Designing a minibinder against a HalOD1 output domain

The target was a HalOD1 output domain-containing protein from an unclassified Haladaptatus, and the sequence used may be only one domain of it.

Target: MHNSPPGQKGTPTRITPEEASSVVSAVVAAVTKDNGTKPETTLYEAIDPDALEDLYEHGRQKVTFEYADHKVTIHPDKTVVASKLST

Starting 92-residue minibinder: SNSYKLEPEIEESENEISIYFKVNGKKPPQEIDIDAESEETFEKRLEALKGMVRFIKRRIKKGKLPPGLQITIPKDSPFRERLIKELLKELQ

This is the structural model for those sequences.
């Protein structure tokens, strides 16, 4: 397997809780910004968005999942981080 | 339902207990690390977590291959036994 030189490393995209109206909207925004375009895959294919909203309405937790070729992490303070899945 | 298998597994580590809802034996890409808070917030969070398990079951019934789910809670949480019992009941 031949390695090409790596391209420019991207910084993971962050959406703070002040930048979005909900956790679900923050996830979509983080992935859209990191991807450069809105993904064709709906969030519903990856995780139950209603349950995710209910979870963050009532508690603090860390949620990690995969959506639209991204690793998505939602922190206890509702900050969302999205980065491209490697390899 | 008979195309994909949804299997529970409980794993203990030094400080945490995890429940894995594995689909076809694969380690889930979804992970939820919950902390222990008040009884009231736990009840509502437990209802949301149950909804996520039902979501997986519904997708399997429709012939879809959903991602599995891992839920992790501290061993010293007063809610650990209820979490495990209630989430396992959702499989039945």

The site on the target comprised a helical and loop stretch from Tyr44 to Gln61 and a strand from Lys62 to Glu66. The binder faced it with its first helix, its third strand and nearby loops. All structures and outcomes here were computed, and none was confirmed by experiment. Each variant was compared with the reference, meaning the best design up to that point.

1. The first variant was R45K/P67N. Binder Arg45, in the helix, had touched target Leu55, His58 and Gly59 and hydrogen-bonded to Gln61 and the Arg60 backbone. Binder Pro67, in a loop, had rested on target Ala46. Once R45K/P67N was introduced, the predicted interaction strengthened, and this became the reference. Lys45 kept arginine's contacts except His58, while Asn67 hydrogen-bonded to the target's Ala46 backbone. That bond, which proline cannot donate, may have helped.

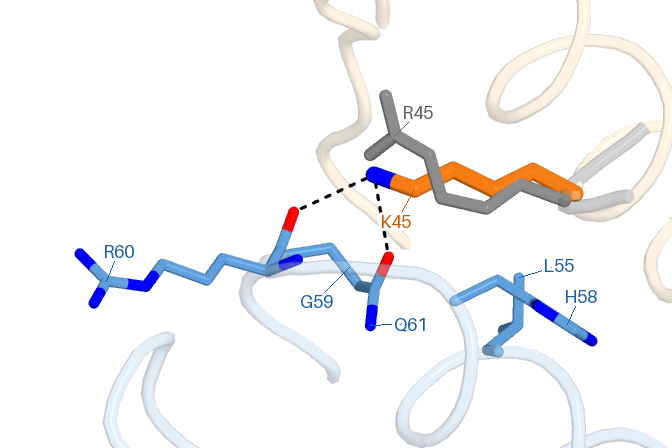
R45K beside target Leu55, His58, Gly59, Arg60 and Gln61, with the old side chain gray, the new one orange and target residues blue. Here and below, any dashes link polar atoms that lie close in one sampled model; the text goes by what most predictions agree on, which may be fewer bonds.

2. K45L/F55W replaced that lysine and the binder's helical Phe55, which had lain against target Tyr44, Ile47 and Asp48. The predicted call on K45L/F55W was better, and both changes were carried forward. Leu45 gave up the hydrogen bonds and packed on target Leu55 and His58, while Trp55 added target Ala46. Broader nonpolar contact probably outweighed the lost bonds, including the one from binder Asn67.

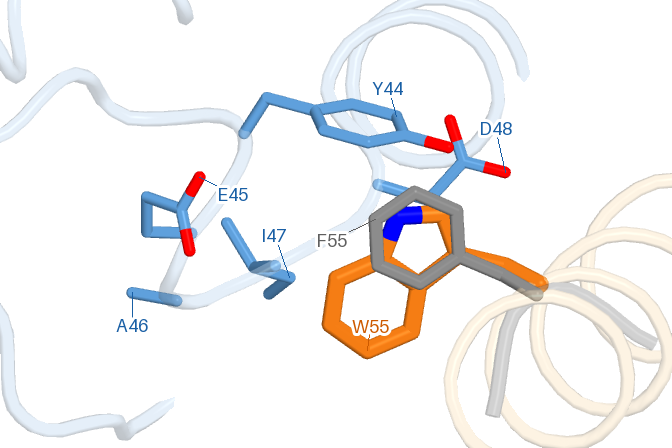
F55W with target residues Tyr44 through Asp48.

3. I32E/G51K altered binder Ile32, a strand residue touching target Leu55, Gln61 and Val63, and binder Gly51, a helix residue that only grazed target Asp48. With I32E/G51K, the binder likely ranked far below the reference. Glu32 touched only target Lys62, while Lys51 met target Ala51 and formed a salt bridge with Asp54. The bridge apparently could not repay the loss of hydrophobic packing at the strand.

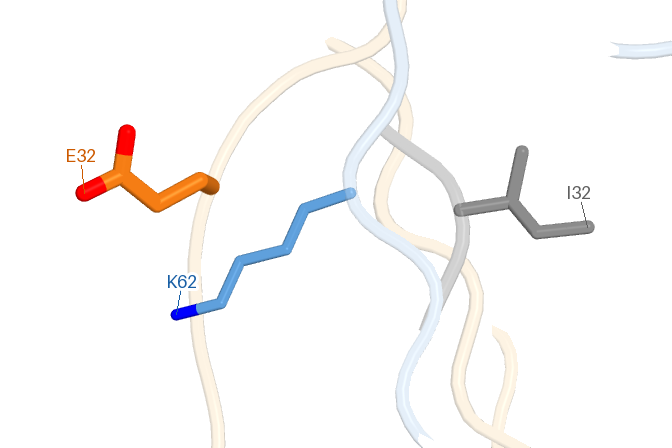
I32E near target Lys62, with the old binder laid onto the new pose.

4. A48F/W55L changed binder Ala48, which sat in the helix against target Asp54 and Leu55, and binder Trp55, which covered target Tyr44 and Ala46 to Asp48. Carrying A48F/W55L, the binder was predicted to bind far worse. Phe48 reached target Ile47, Ala51, Leu52 and Leu55, but binder Leu55 retained only Ile47, and binder Ile32 left target Leu55. Despite new salt bridges elsewhere, moving bulk along the helix seemed to spoil the fit.

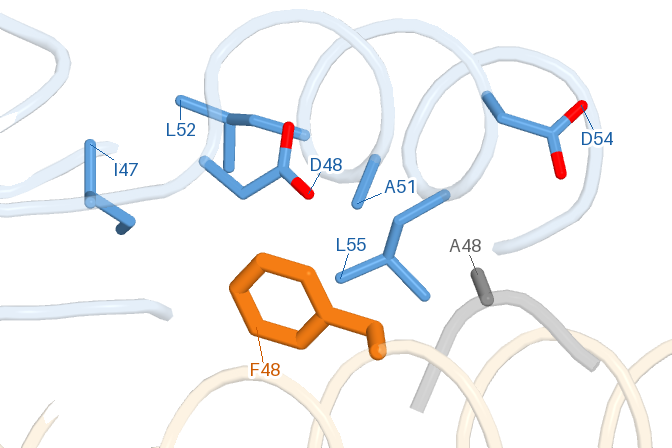
A48F among target Ile47, Ala51, Leu52, Asp54 and Leu55.

5. W55Y/R59M replaced the same tryptophan and the binder's helical Arg59, which had formed a salt bridge with target Glu45. The effect of W55Y/R59M was to lower predicted affinity. Tyr55 hydrogen-bonded to the target's Tyr44 backbone but lost Ala46, and Met59 merely brushed Tyr44. The smaller ring, the missing charge pair or both could have been responsible.

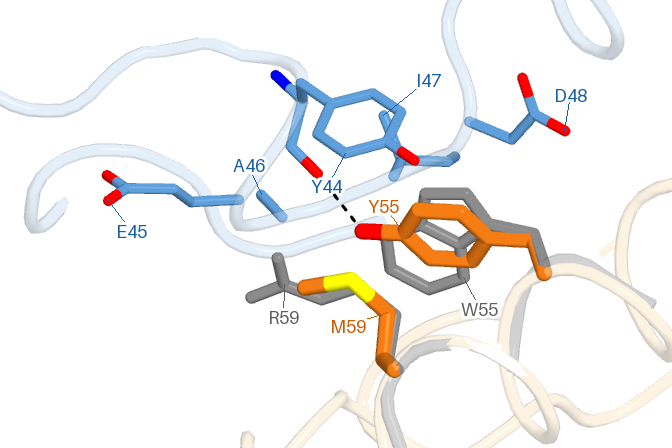
W55Y and R59M with target residues Tyr44 through Asp48.

6. Q30N/M52Q changed binder Gln30, in the strand against target Ile47, and binder Met52, in the helix against target Ile47, Ala51 and Leu55. The sequence containing Q30N/M52Q bound more tightly in the prediction and became the reference. Asn30 packed on target Phe65 and hydrogen-bonded to the Glu66 backbone, while Gln52 touched target Asp48 and bonded to its backbone. Binder Trp55 also gained a bond to the target's Tyr44 backbone, and binder Asn67 one to Glu66. Well-placed hydrogen bonds plausibly made up for methionine's packing.

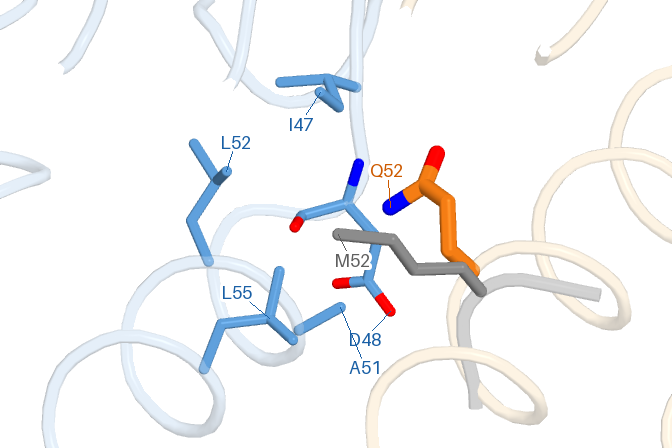
M52Q with target Ile47, Asp48, Ala51, Leu52 and Leu55.

7. A48V/L49M changed neighbors in the binder's helix that both touched target Leu55, with Ala48 also touching Asp54. Once A48V/L49M was introduced, the modelled interaction weakened greatly. Val48 added target Ala51, but Met49 scarcely reached Leu55, and binder Trp55 lost its bond to the target's Tyr44 backbone. The branched valine may have disturbed the seating of the helix.

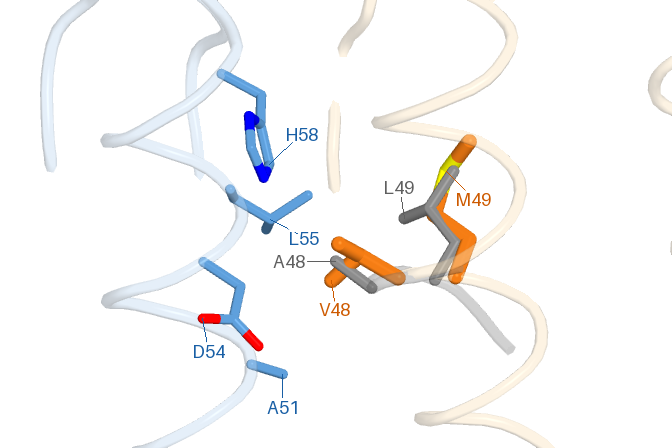
A48V and L49M facing target Ala51, Asp54, Leu55 and His58.

8. E31D/R58V altered binder Glu31, whose backbone paired with target Thr64, and the binder's helical Arg58, which lay just within reach of target Tyr44 and Asp48. For E31D/R58V, the computed call was far worse. The variant could not be placed reliably on the target, so contacts offered no explanation. Aspartate is generally poor in strands and valine in helices, which may have mattered.

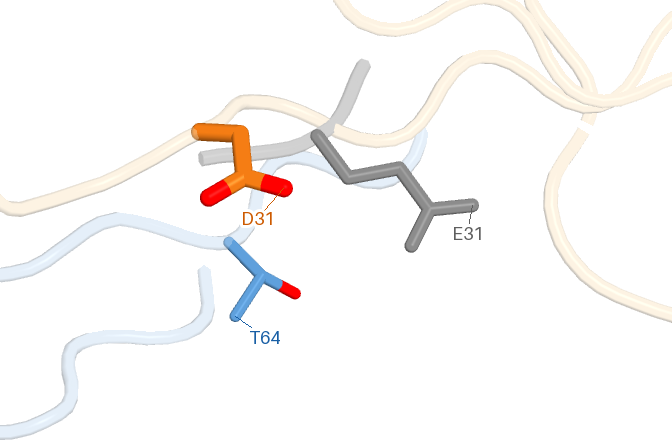
E31D near target Thr64, with the variant laid onto the earlier design's pose.

9. P29T/N30D changed binder Pro29, a loop residue resting on target Glu66, and binder Asn30, which touched target Phe65 and bonded to the Glu66 backbone. With P29T/N30D, the binder likely ranked alongside the reference, which was retained. Thr29 hydrogen-bonded to target Glu66, and Asp30 preserved asparagine's contacts. A short polar side chain seemed sufficient at position 30, even when charged.

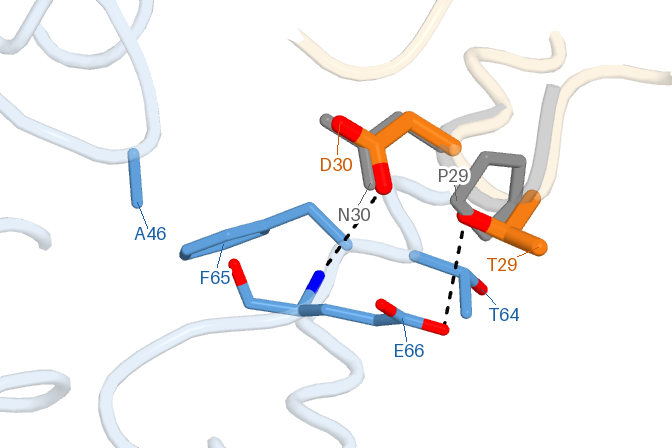
N30D and P29T with target Ala46, Thr64, Phe65 and Glu66.

10. N30I/Q52Y replaced binder Asn30 and Gln52, which had bonded to the target backbone at Glu66 and Asp48, respectively. Carrying N30I/Q52Y, the binder was expected to bind worse. Ile30 packed on target Ile47 and Phe65, and Tyr52 on Ile47, Asp48 and Ala51. Both hydrogen bonds vanished, as did the one from binder Trp55, suggesting that extra packing was a poor substitute here.

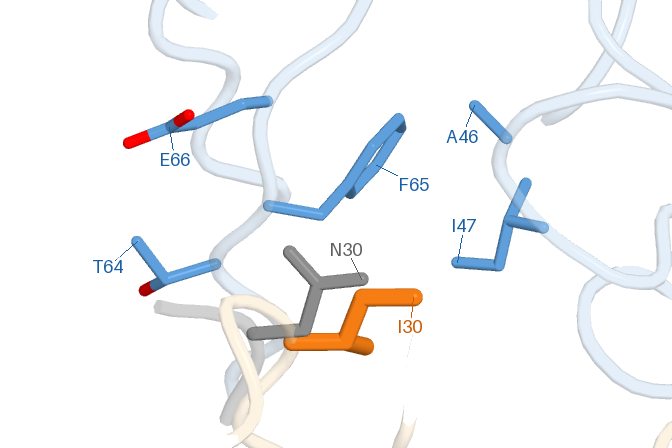
N30I with target Ala46, Ile47, Phe65 and Glu66.

11. L45W/Q52E changed binder Leu45, which lay on target Leu55 and His58, and binder Gln52, the partner of target Asp48. What L45W/Q52E did was lower predicted affinity sharply. Trp45 traded target His58 for Gly59 and Gln61, hydrogen-bonding to the latter. Glu52 kept the backbone bond but brought negative charge close to target Asp48. Repulsion was a likely cost, though the bulky tryptophan may have contributed.

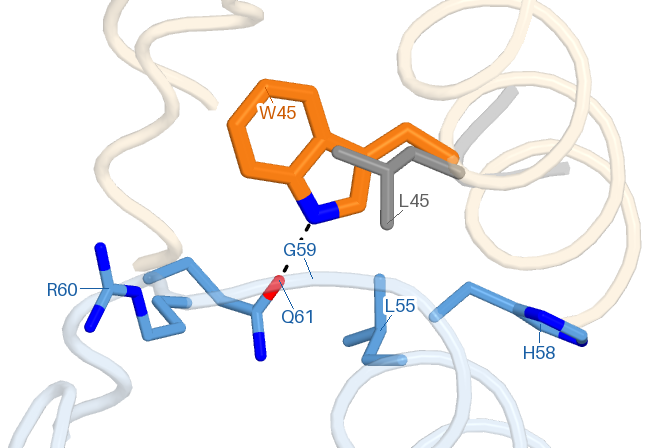
L45W with target Leu55, His58, Gly59, Arg60 and Gln61.

12. N30E/L45N altered binder Asn30, beside target Phe65 and Glu66, and binder Leu45, beside target Leu55 and His58. The sequence containing N30E/L45N was predicted to bind far more loosely. Glu30 kept target Phe65 but lost the backbone bond, and Asn45 bonded to target Gln61 but left His58. Since aspartate had been tolerated at position 30, glutamate's length was a likelier problem than its charge.

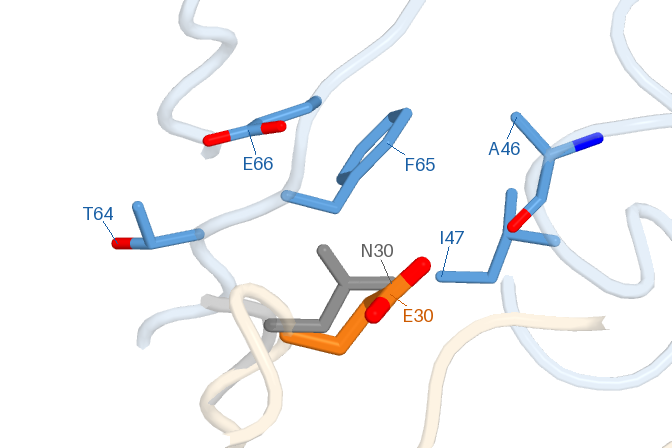
N30E with target Ala46, Ile47, Phe65 and Glu66.

13. A48F/W55L was tried again on the newer reference, where binder Ala48 still met target Asp54 and Leu55 and binder Trp55 spanned target Tyr44 to Asp48. Once it was introduced, the computed interaction weakened greatly. Phe48 made the same contacts as before, while binder Leu55 hardly touched the target. Binder Ile32 and Leu49 both lost target Leu55, as if the phenylalanine had wedged them away.

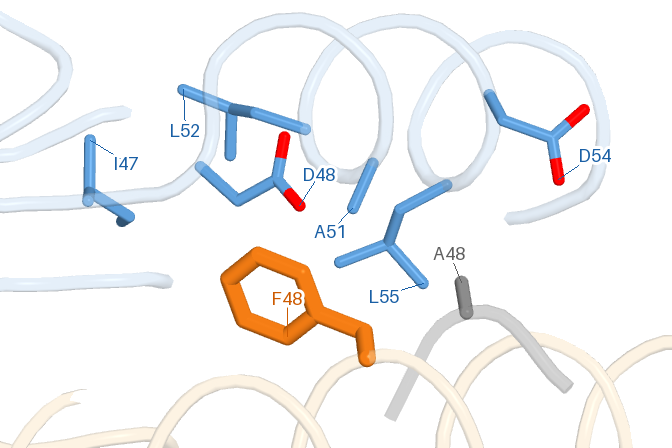
A48F among target Ile47, Asp48, Ala51, Leu52 and Leu55.

14. L45N/A48Q changed binder Leu45 and Ala48, which shared target Leu55 and touched His58 and Asp54, respectively. The predicted call on L45N/A48Q was worse. Asn45 stayed on target Leu55 and bonded to the His58 backbone, and Gln48 kept alanine's partners, but binder Leu49 lost target Leu55. Polar amides probably covered this leucine less well.

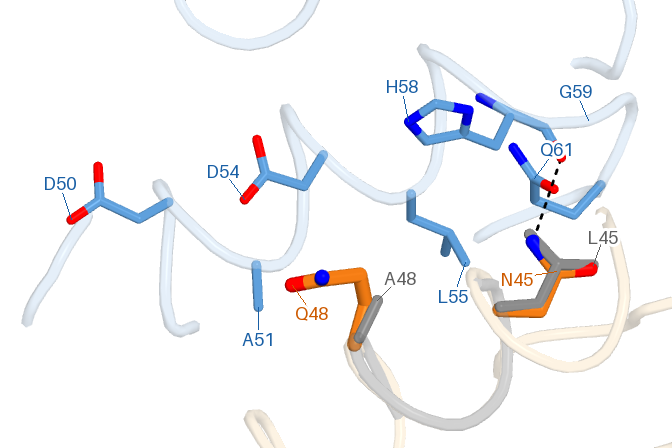
L45N and A48Q with target Ala51, Asp54, Leu55 and His58.

15. N30M/W55F replaced binder Asn30 and Trp55, which had bonded to the target backbone at Glu66 and Tyr44, respectively. With N30M/W55F, the binder likely ranked below the reference. Met30 packed on target Ile47 and Phe65, while Phe55 kept Tyr44, Ile47 and Asp48 but missed Glu45 and Ala46. Neither made the old hydrogen bond, a plausible reason for the decline.

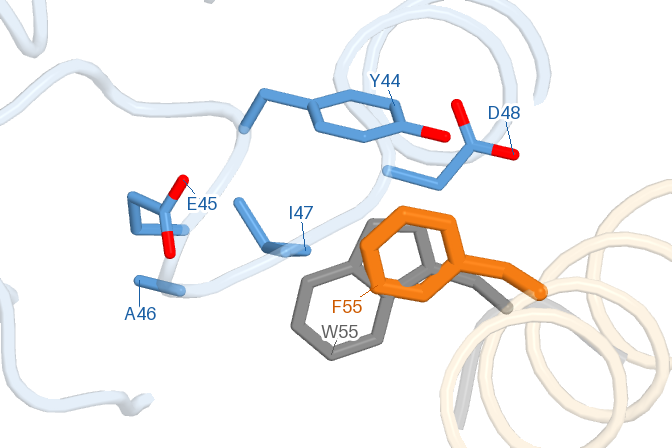
W55F with target residues Tyr44 through Asp48.

16. D33F/A48L changed binder Asp33, whose strand backbone paired with target Lys62, and binder Ala48, against target Asp54 and Leu55. Carrying D33F/A48L, the binder was predicted to bind far worse. Both new residues kept the old contacts, but binder Ile32 and Leu49 lost target Leu55, and binder Leu45 lost target His58. The resemblance to the Phe48 variants suggested crowding at position 48, although D33F could not be excluded.

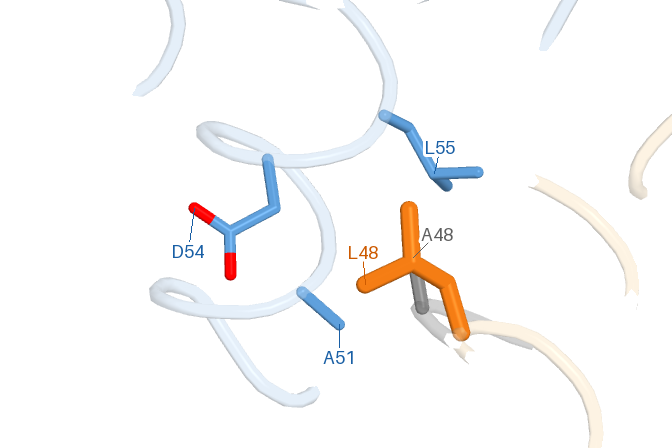
A48L facing target Ala51, Asp54 and Leu55.

The best design overall was variant 6, which carried Q30N/R45L/M52Q/F55W/P67N. It was predicted to bind far better than the starting design, and its modelled interface was of high confidence.

Final sequence: SNSYKLEPEIEESENEISIYFKVNGKKPPNEIDIDAESEETFEKLLEALKGQVRWIKRRIKKGKLPNGLQITIPKDSPFRERLIKELLKELQ

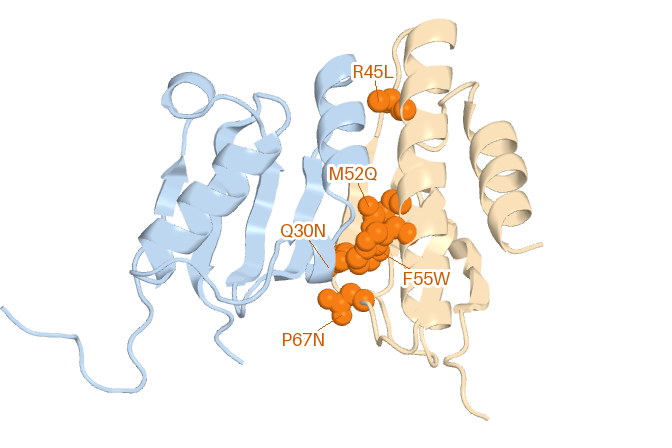
The final complex, with the target pale blue, the binder pale orange and side chains that differ from the start as orange spheres.

Because changes always came in pairs, preferences at single positions remained inferences. The predictions favored a hydrophobic cluster around target Leu55, built from binder Ile32, Leu45 and Leu49, with a small alanine at binder position 48. Every variant that enlarged that alanine fared worse. They also favored tryptophan at binder position 55, covering target Tyr44 to Asp48, and keeping binder Arg59 opposite target Glu45.

Around this packing, the favored design paired the backbones of binder Glu31 and Asp33 with target Thr64 and Lys62. It used a short polar residue at binder position 30, asparagine or perhaps aspartate, to bond to the target's Glu66 backbone, with binder Asn67 also reaching Glu66. A neutral glutamine at binder position 52 bonded to the target's Asp48 backbone. On the binder, the predictions argued against bulk at 48, charge at 32, asparagine at 45, longer or nonpolar side chains at 30, smaller ones at 55, and an acid at 52 facing target Asp48.